# Mutating a nanobody against a DUF2750 domain-containing protein

Our target is a DUF2750 domain-containing protein from Bacteroidota.

Target sequence: MITKEEVASVSQLDAFARYKYFIKRVADSETIYSLSKNNELALAEIDGMKLVSIWSAPEFAKECAVNEWTDYSVIKLSLDDFKEEVGILISENAYLINVFSIKDKTGFVVKWEELWRDIDDELDEYI

Starting nanobody, numbered sequentially along its chain: QVQLVESGGGVVQAGGSLRLSCAASGSSEKELYMAWYRQAPGNVRRLVAAILSKHGLTNYEDSVRGRFTISRDNAENTVSLQMNSLKPEDTAIYYCNVFYFDPGNREDTYSWGQGTQVTVSS

Predicted complex (target, then binder):
């Protein structure tokens, strides 16, 4: 879907810039990517808090399937499935969202509600 | 409306196993999310394991990961919790929970079971 040149270019952006890129791409594609193993989503941990990691394209997620996530596979979720079904798991566990991490660097960390506010705002631009 | 009936609870020695089962009835609606919760004496009810209907994704409380397995039989509309290597700390009332989509109300419609006691003696 995206070129190696785009992957390299976007990966050079800082976390907030990658977050803004993520929001625009996800609102357009209505698709979110994560990593999973044995039917569980990949979790990061920062200061005792657990985070679900998500990306806008499979190429970005694949770049992060390293180290402790080496055996993880890319999972594709529609925006609706992410909101309705995965959202329950996130809220029940009080997980944060790690948006668009790159190898060895944390993504932009947001709460579920903040993420959806930003996605919904971008979706309204398509009306 | 969905009605839930739990079974399989009981008393077991530490290190033993139990299998909880939850049968859903009274609805032809699709369940989006099925889960087991537990409540130990003096504590709040909290999630033990969950399974999503569409993608089969699961989620486990840290203390049970690797010991408990949640599974779903869509044909029988049941969810089960296989509990292995039980510890006294697992003693609690276990509740089945299902969330399902109501087309006229997106706030969720859910059902809880009556609970089944699990007691693990040391």
């Amino acid at each position: 879907m995206i070129t190696k040149e785009e992957v390299a270019s976007v990966s050079q952006l800082d976390a907030f810039a990658r977050y803004k890129y993520f929001i625009k791409r996800v609102a357009d594609s209505e698709t979110i990517y994560s990593l999973s193993k044995n039917n569980e989503l990949a979790l990061a941990e920062i200061d005792g808090m657990k985070l679900v990691s998500i990306w806008s394209a499979p190429e970005f997620a694949k770049e992060c399937a390293v180290n402790e996530w080496t055996d993880y596979s890319v999972i594709k979720l529609s925006l609706d499935d992410f909101k309705e079904e995965v959202g329950i798991l996130i809220s029940e566990n009080a997980y944060l969202i790690n948006v668009f991490s790159i190898k060895d660097k944390t993504g932009f960390v947001v709460k579920w509600e903040e993420l959806w506010r930003d996605i919904d705002d971008e979706l309204d631009e398509y009306i | 409306q969905v009605q839930l009936v739990e079974s399989g609870g009981g008393v077991v020695q530490a290190g033993g196993s139990l299998r909880l089962s939850c049968a859903a009835s009274g609805s032809s609606e699709k369940e989006l999310y099925m889960a087991w919760y537990r409540q130990a004496p003096g504590n709040v009810r909290r999630l033990v394991a969950a399974i999503l209907s569409k993608h089969g994704l699961t989620n486990y409380e840290d203390s049970v990961r690797g010991r408990f397995t949640i599974s779903r039989d869509n044909a029988e509309n049941t969810v089960s919790l296989q509990m292995n290597s039980l510890k006294p700390e697992d003693t609690a009332i276990y509740y089945c929970n299902v969330f399902y989509f109501d087309p006229g109300n997106r706030e969720d419609t859910y059902s809880w079971g009556q609970g089944t006691q699990v007691t693990v003696s040391s």

Everything we say about binding comes from computation, and the structures are likewise modelled rather than measured.

## Step 1: L52->F

The L52->F change is predicted to hurt binding. In the binder's CDR2, leucine rests against the target's helical residues E85, V86 and L89. Phenylalanine trades V86 for I88. Other binder residues respond: L47 and Y60 gain contacts, but L57 leaves target N39 and N59 loses its hydrogen bond to target Y95. Perhaps the ring costs its neighbours more than it contributes. The starting design remains our incumbent, the best so far.

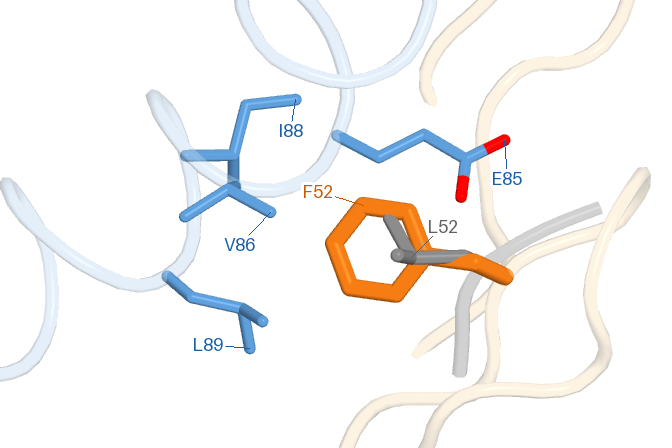
L52->F beside target E85, V86, I88 and L89, with the old side chain gray, the new one orange and target residues blue. These views use one predicted model apiece and draw its polar contacts as dashes; the text follows the consensus of the predictions, so the two can differ.

## Step 2: H55->T

The H55->T variant should bind the target more tightly than the incumbent. This CDR2 histidine touches target L77 and hydrogen-bonds to D81. Threonine still touches D81, but now hydrogen-bonds to target E85 through both side chain and backbone, and the backbone of binder S53 joins in. A small hydroxyl-bearing residue plausibly lets the loop settle around that carboxylate. We carry T55 forward.

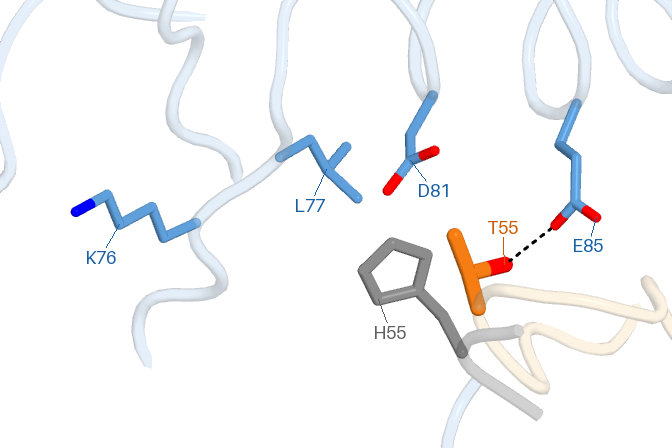
H55->T with target K76, L77, D81 and E85.

## Step 3: Y33->V

The Y33->V variant's predicted grip on the target is no tighter or looser than before. Either side chain at this CDR1 position leans on target I88, so a smaller hydrophobe seems sufficient here. Elsewhere, binder L52 picks up target V86, while binder Y110 loses its hydrogen bond to target E92. We keep Y33.

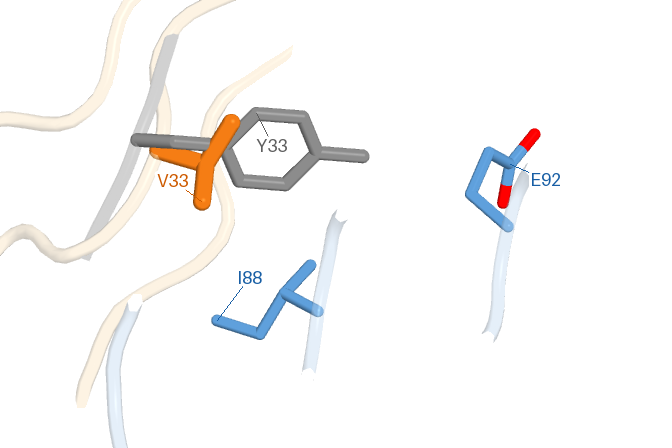
Y33->V with target I88 and E92.

## Step 4: Y110->F

If Y110->F were made, binding would probably be untouched. Removing the hydroxyl from this CDR3 tyrosine removes its hydrogen bond to target E92, and phenylalanine finds no lasting contact. That bond apparently contributes little, perhaps because water can satisfy the glutamate just as well. Y110 stays.

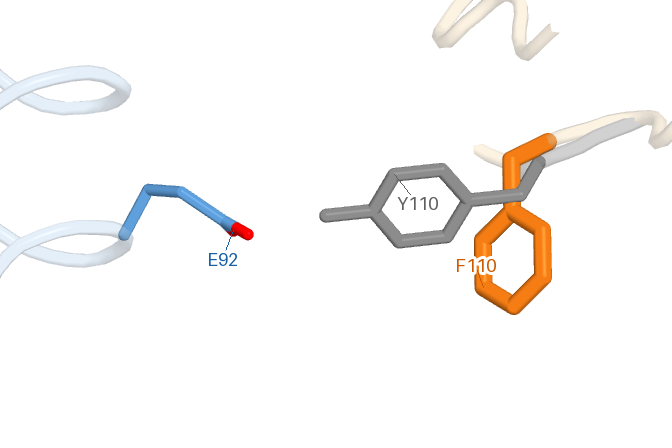
Y110->F with target E92.

## Step 5: F99->K

The F99->K change helps binding, by our prediction. The CDR3 phenylalanine lies against target I88, whereas lysine only grazes it, and binder K30 loses its salt bridge to target E84. So the contacts don't explain the gain. One possibility is that a positive charge suits this acidic stretch of the target. K99 joins the incumbent.

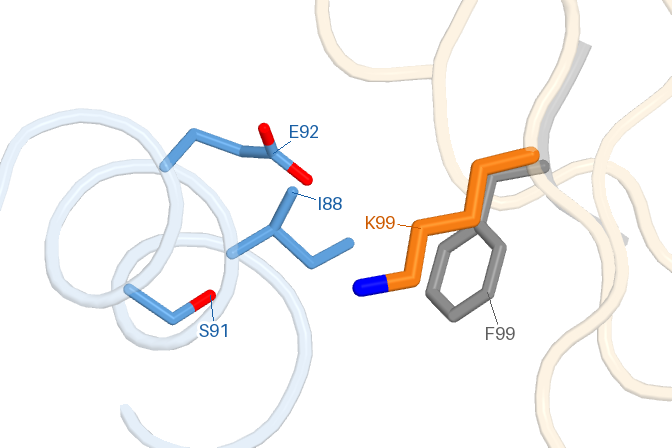
F99->K with target I88, S91 and E92.

## Step 6: L52->W + L57->Y

The L52->W + L57->Y variant should bind far less tightly than the incumbent. Consider what these CDR2 leucines do: L52 covers target E85, I88 and L89, and L57 sits against target N39, L41 and I75. With both replaced by large aromatics, the model cannot place the binder reliably. Crowding is a reasonable guess, but we cannot single out either mutation. Both are dropped.

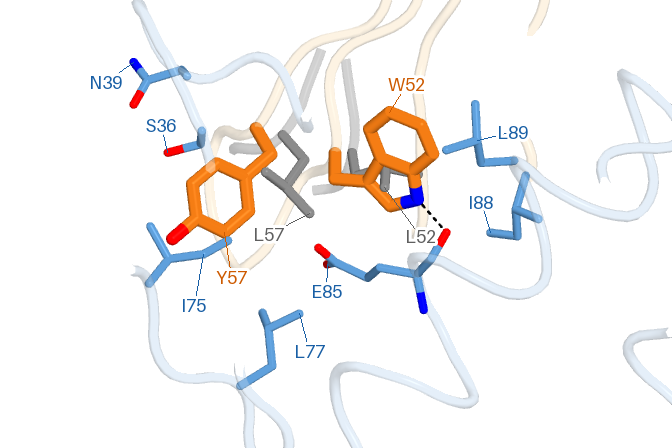
L52->W + L57->Y with target S36, N39, I75, L77, E85, I88 and L89.

## Step 7: L52->H

With L52->H, the modelled grip on the target is looser than before. Histidine keeps leucine's contacts with target E85 and I88 but lets go of L89. Binder K99 moves against I88, while binder N59 loses its hydrogen bond to target Y95. A polar ring is probably a poor partner for the helix's hydrophobic side chains. The incumbent stands.

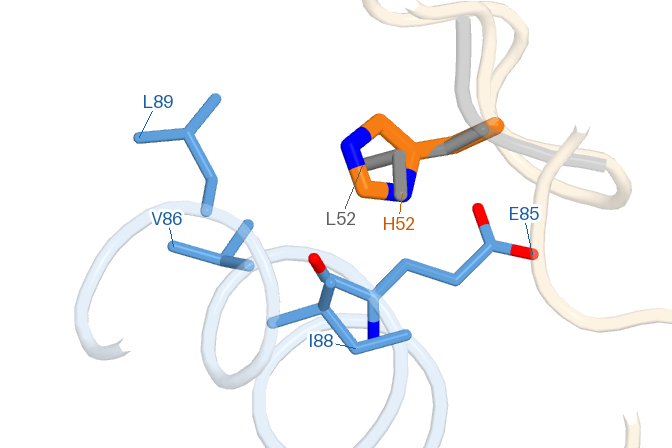
L52->H with target E85, V86, I88 and L89.

## Step 8: L32->F + L57->Q

If L32->F + L57->Q were made, binding would probably be badly compromised. In CDR1, phenylalanine touches target I88 just as leucine does. In CDR2, glutamine retains target N39, L41 and I75 and adds a hydrogen bond to S36. Yet other binder residues slip: L52 off target I88, T55 off E85, and Y110 out of its bond with E92. An amide may be unwelcome beside L41 and I75, or the ring may displace the binder; this pair cannot tell us which. We keep neither.

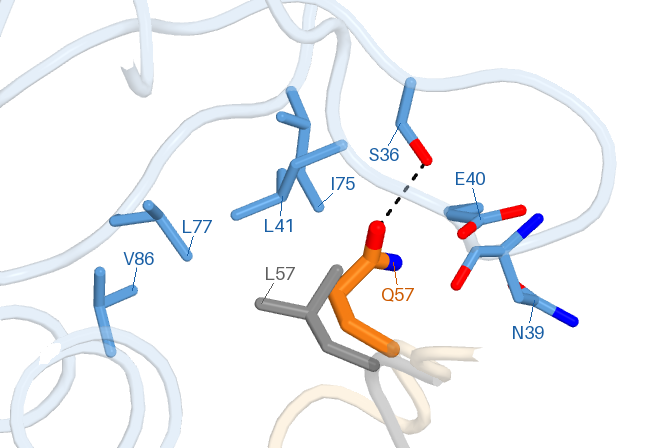
L57->Q with target S36, N39, E40, L41, I75, L77 and V86.

## Step 9: L52->F

The L52->F change, now made alongside T55 and K99, is predicted to help binding. Phenylalanine covers the same target residues as leucine: E85, I88 and L89. The gains come in the binder's CDR1, where K30 forms a salt bridge to target E84, L32 touches E84, and Y33 hydrogen-bonds to E92. Binder L57, N59 and Y60 lose contacts with target N39, Y95 and E40, respectively.

Notice that this very mutation lost in step 1. The intervening changes may have seated the binder so that it accommodates the ring. We carry F52 forward.

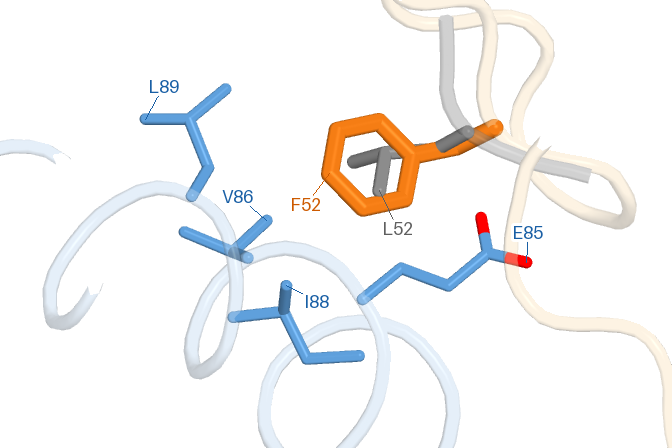
L52->F with target E85, V86, I88 and L89.

## Step 10: F52->Y + S53->P

The F52->Y + S53->P variant should bind less tightly than the incumbent. Tyrosine preserves the contacts with target E85, I88 and L89. Proline, however, has no backbone NH and cannot repeat serine's hydrogen bond to E85. Binder Y37 and Y60 gain hydrogen bonds, while Y33 and T58 lose theirs, and K99 loses the salt bridge it has by now formed with target E92. Proline is a natural suspect, though the mutations are not separated. Both are discarded.

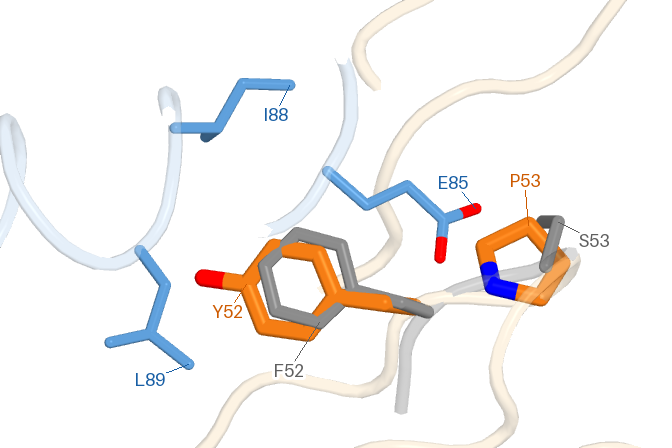
F52->Y + S53->P with target E85, I88 and L89.

## Step 11: T55->Q + N59->D

For T55->Q + N59->D, the predicted grip is much looser than before. Glutamine touches target L77 and hydrogen-bonds to D81, but abandons threonine's bonds to E85. Further along CDR2, asparagine only brushes target L89, N93 and Y95; aspartate meets L89 and hydrogen-bonds to N93. Binder Y37 replaces Y33 at target E92, and binder T58 loses its bond to the target's N39 backbone. Losing E85 could be responsible, as could adding negative charge near an acidic helix. The incumbent is unchanged.

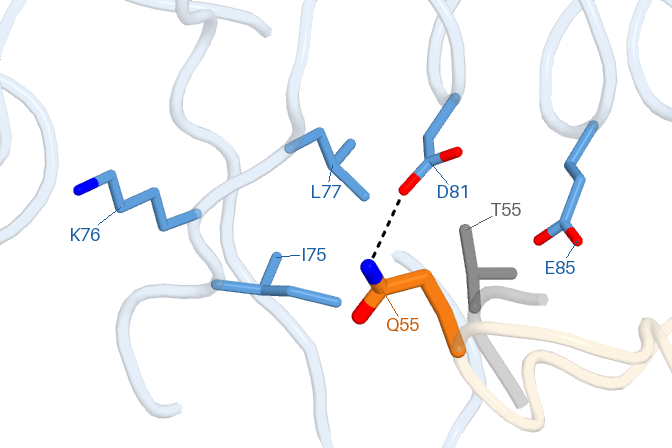
T55->Q with target I75, K76, L77, D81 and E85.

## Step 12: K30->R

If K30->R were made, we would expect binding to be unaffected. This CDR1 lysine lies against target E84 and forms a salt bridge with it. Arginine keeps the bridge with less close packing, a conservative exchange of one positive group for another. We stay with K30.

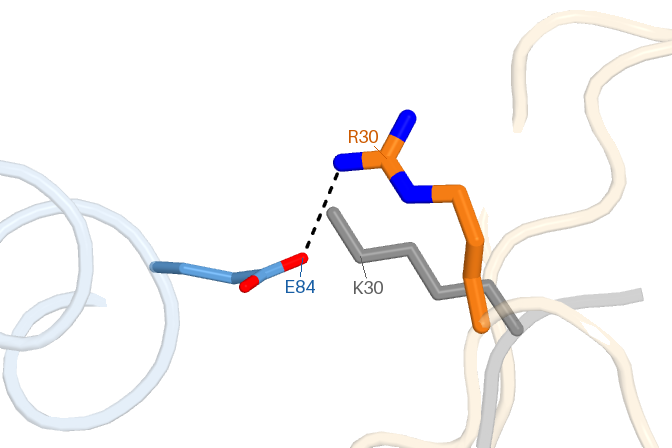
K30->R with target E84.

## Step 13: T55->Y

The T55->Y change hurts predicted binding severely. Tyrosine touches target L77 and D81 and hydrogen-bonds to D81, but loses E85 entirely. Binder Y33, T58 and R65 also give up contacts. Now we see a pattern: histidine, glutamine and tyrosine all bond to D81, and all belong to designs that score below their threonine counterparts. This position seems to need a residue small enough to let the loop engage E85. T55 stays.

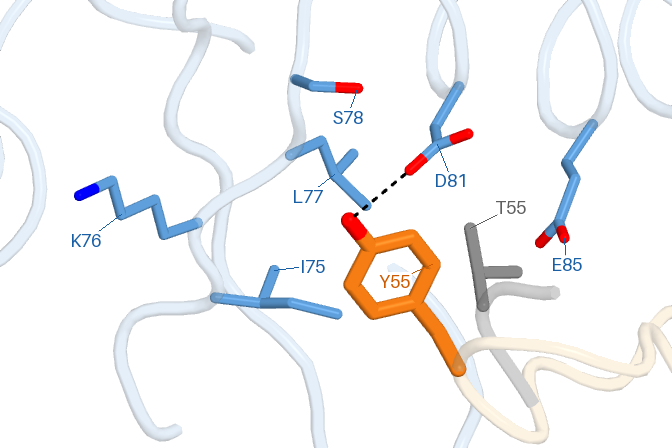
T55->Y with target I75, K76, L77, S78, D81 and E85.

## Step 14: K30->N

The K30->N variant should bind about as well as the incumbent. Asparagine gives up the salt bridge to target E84 and makes no persistent contact. Binder R65 also eases off target E40, and binder Y110 loses its bond to E92. With lysine, arginine and asparagine all comparable, the bridge from position 30 looks dispensable. We retain K30.

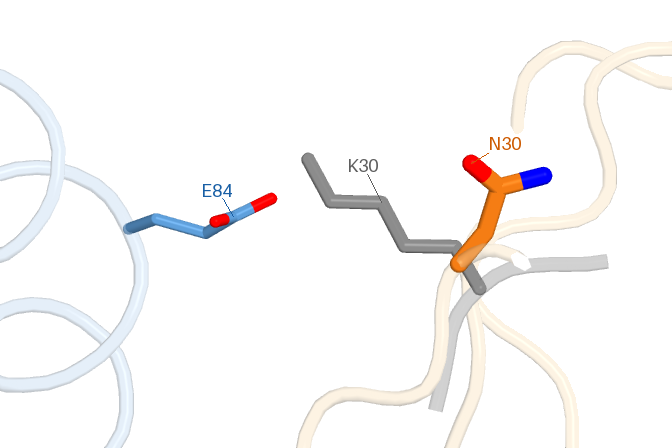
K30->N with target E84.

## Step 15: Y110->L

With Y110->L, the computed grip is looser than before. Leucine loses the hydrogen bond to target E92, but so did phenylalanine in step 4, without penalty. This time binder Y33 also stops resting against E92. An aromatic ring at 110 may support the neighbouring binder structure, although the two tests use different incumbents. We keep the tyrosine.

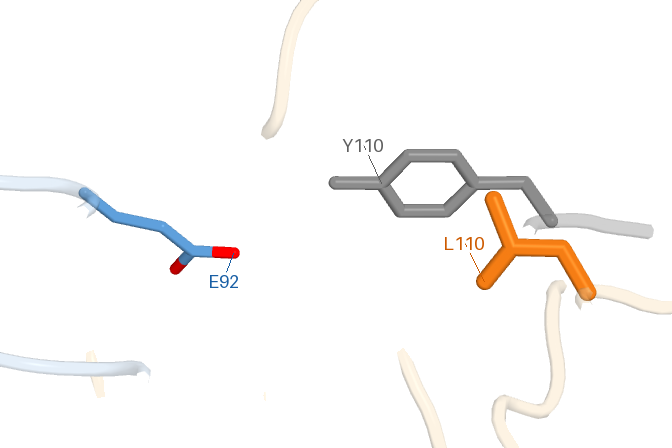
Y110->L with target E92.

## Step 16: L32->I + T58->I

If L32->I + T58->I were made, binding would probably be improved. In CDR1, I32 keeps target I88 and releases E84. In CDR2, I58 preserves the backbone-to-backbone hydrogen bond with target N39, and trades threonine's additional bond for side-chain packing against that residue. Binder Y33 leaves target I88, and binder R65 loses packing against E40. A snugger fit at the N39 loop may help, but neither mutation is tested alone. Both are carried forward.

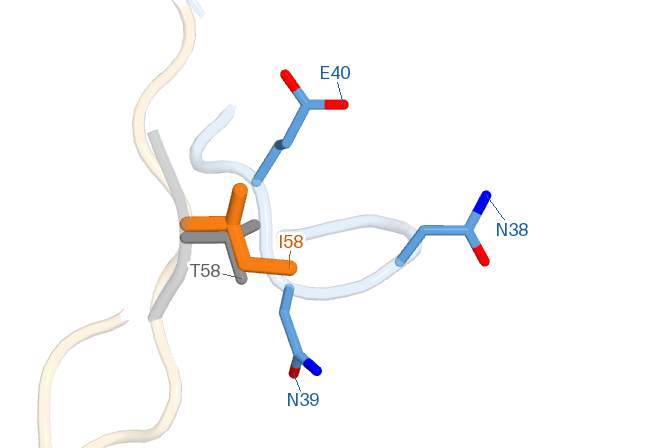
T58->I with target N38, N39 and E40.

## What this target wants from a binder

Our best design carries L32->I + L52->F + H55->T + T58->I + F99->K. It is predicted to bind far better than the starting nanobody, with a confidently modelled interface.

Final sequence: QVQLVESGGGVVQAGGSLRLSCAASGSSEKEIYMAWYRQAPGNVRRLVAAIFSKTGLINYEDSVRGRFTISRDNAENTVSLQMNSLKPEDTAIYYCNVKYFDPGNREDTYSWGQGTQVTVSS

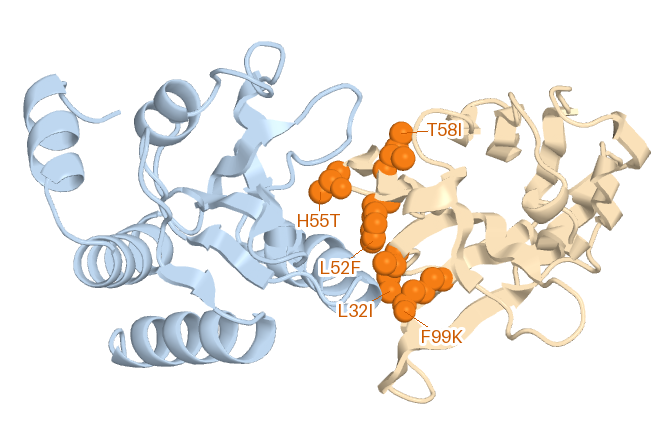
The whole final complex, with the target pale blue, the binder pale orange and side chains that differ from the start as orange spheres.

The predictions favor an interface carried mainly by CDR2. Target E85 takes backbone hydrogen bonds from binder residues 53 to 55, and threonine's small, polar side chain is the best tried at 55. Target I88 and L89 favor a hydrophobe at binder 52: leucine initially, phenylalanine once T55 and K99 are present. Binder I32 adds cover over I88.

Beside the helix, the favored design sets binder L57 against target L41 and I75, and pairs the backbone of binder I58 with target N39. Its charges are largely complementary: binder K54, K99, R65 and D62 meet target E84, E92, E40 and K50, respectively. Of these, only K99 is tested by mutation. Position 30 is forgiving, position 33 accepts valine in an early design, and position 110 appears to prefer an aromatic ring.

The predictions argue against bulky side chains at 55, histidine at 52 and leucine at 110. Tryptophan or tyrosine at 52, proline at 53, tyrosine or glutamine at 57, phenylalanine at 32 and aspartate at 59 also warrant caution, though each loses only as part of a pair. Above all, they favor keeping CDR2 close around target E85, with hydrophobic cover over I88 and L89.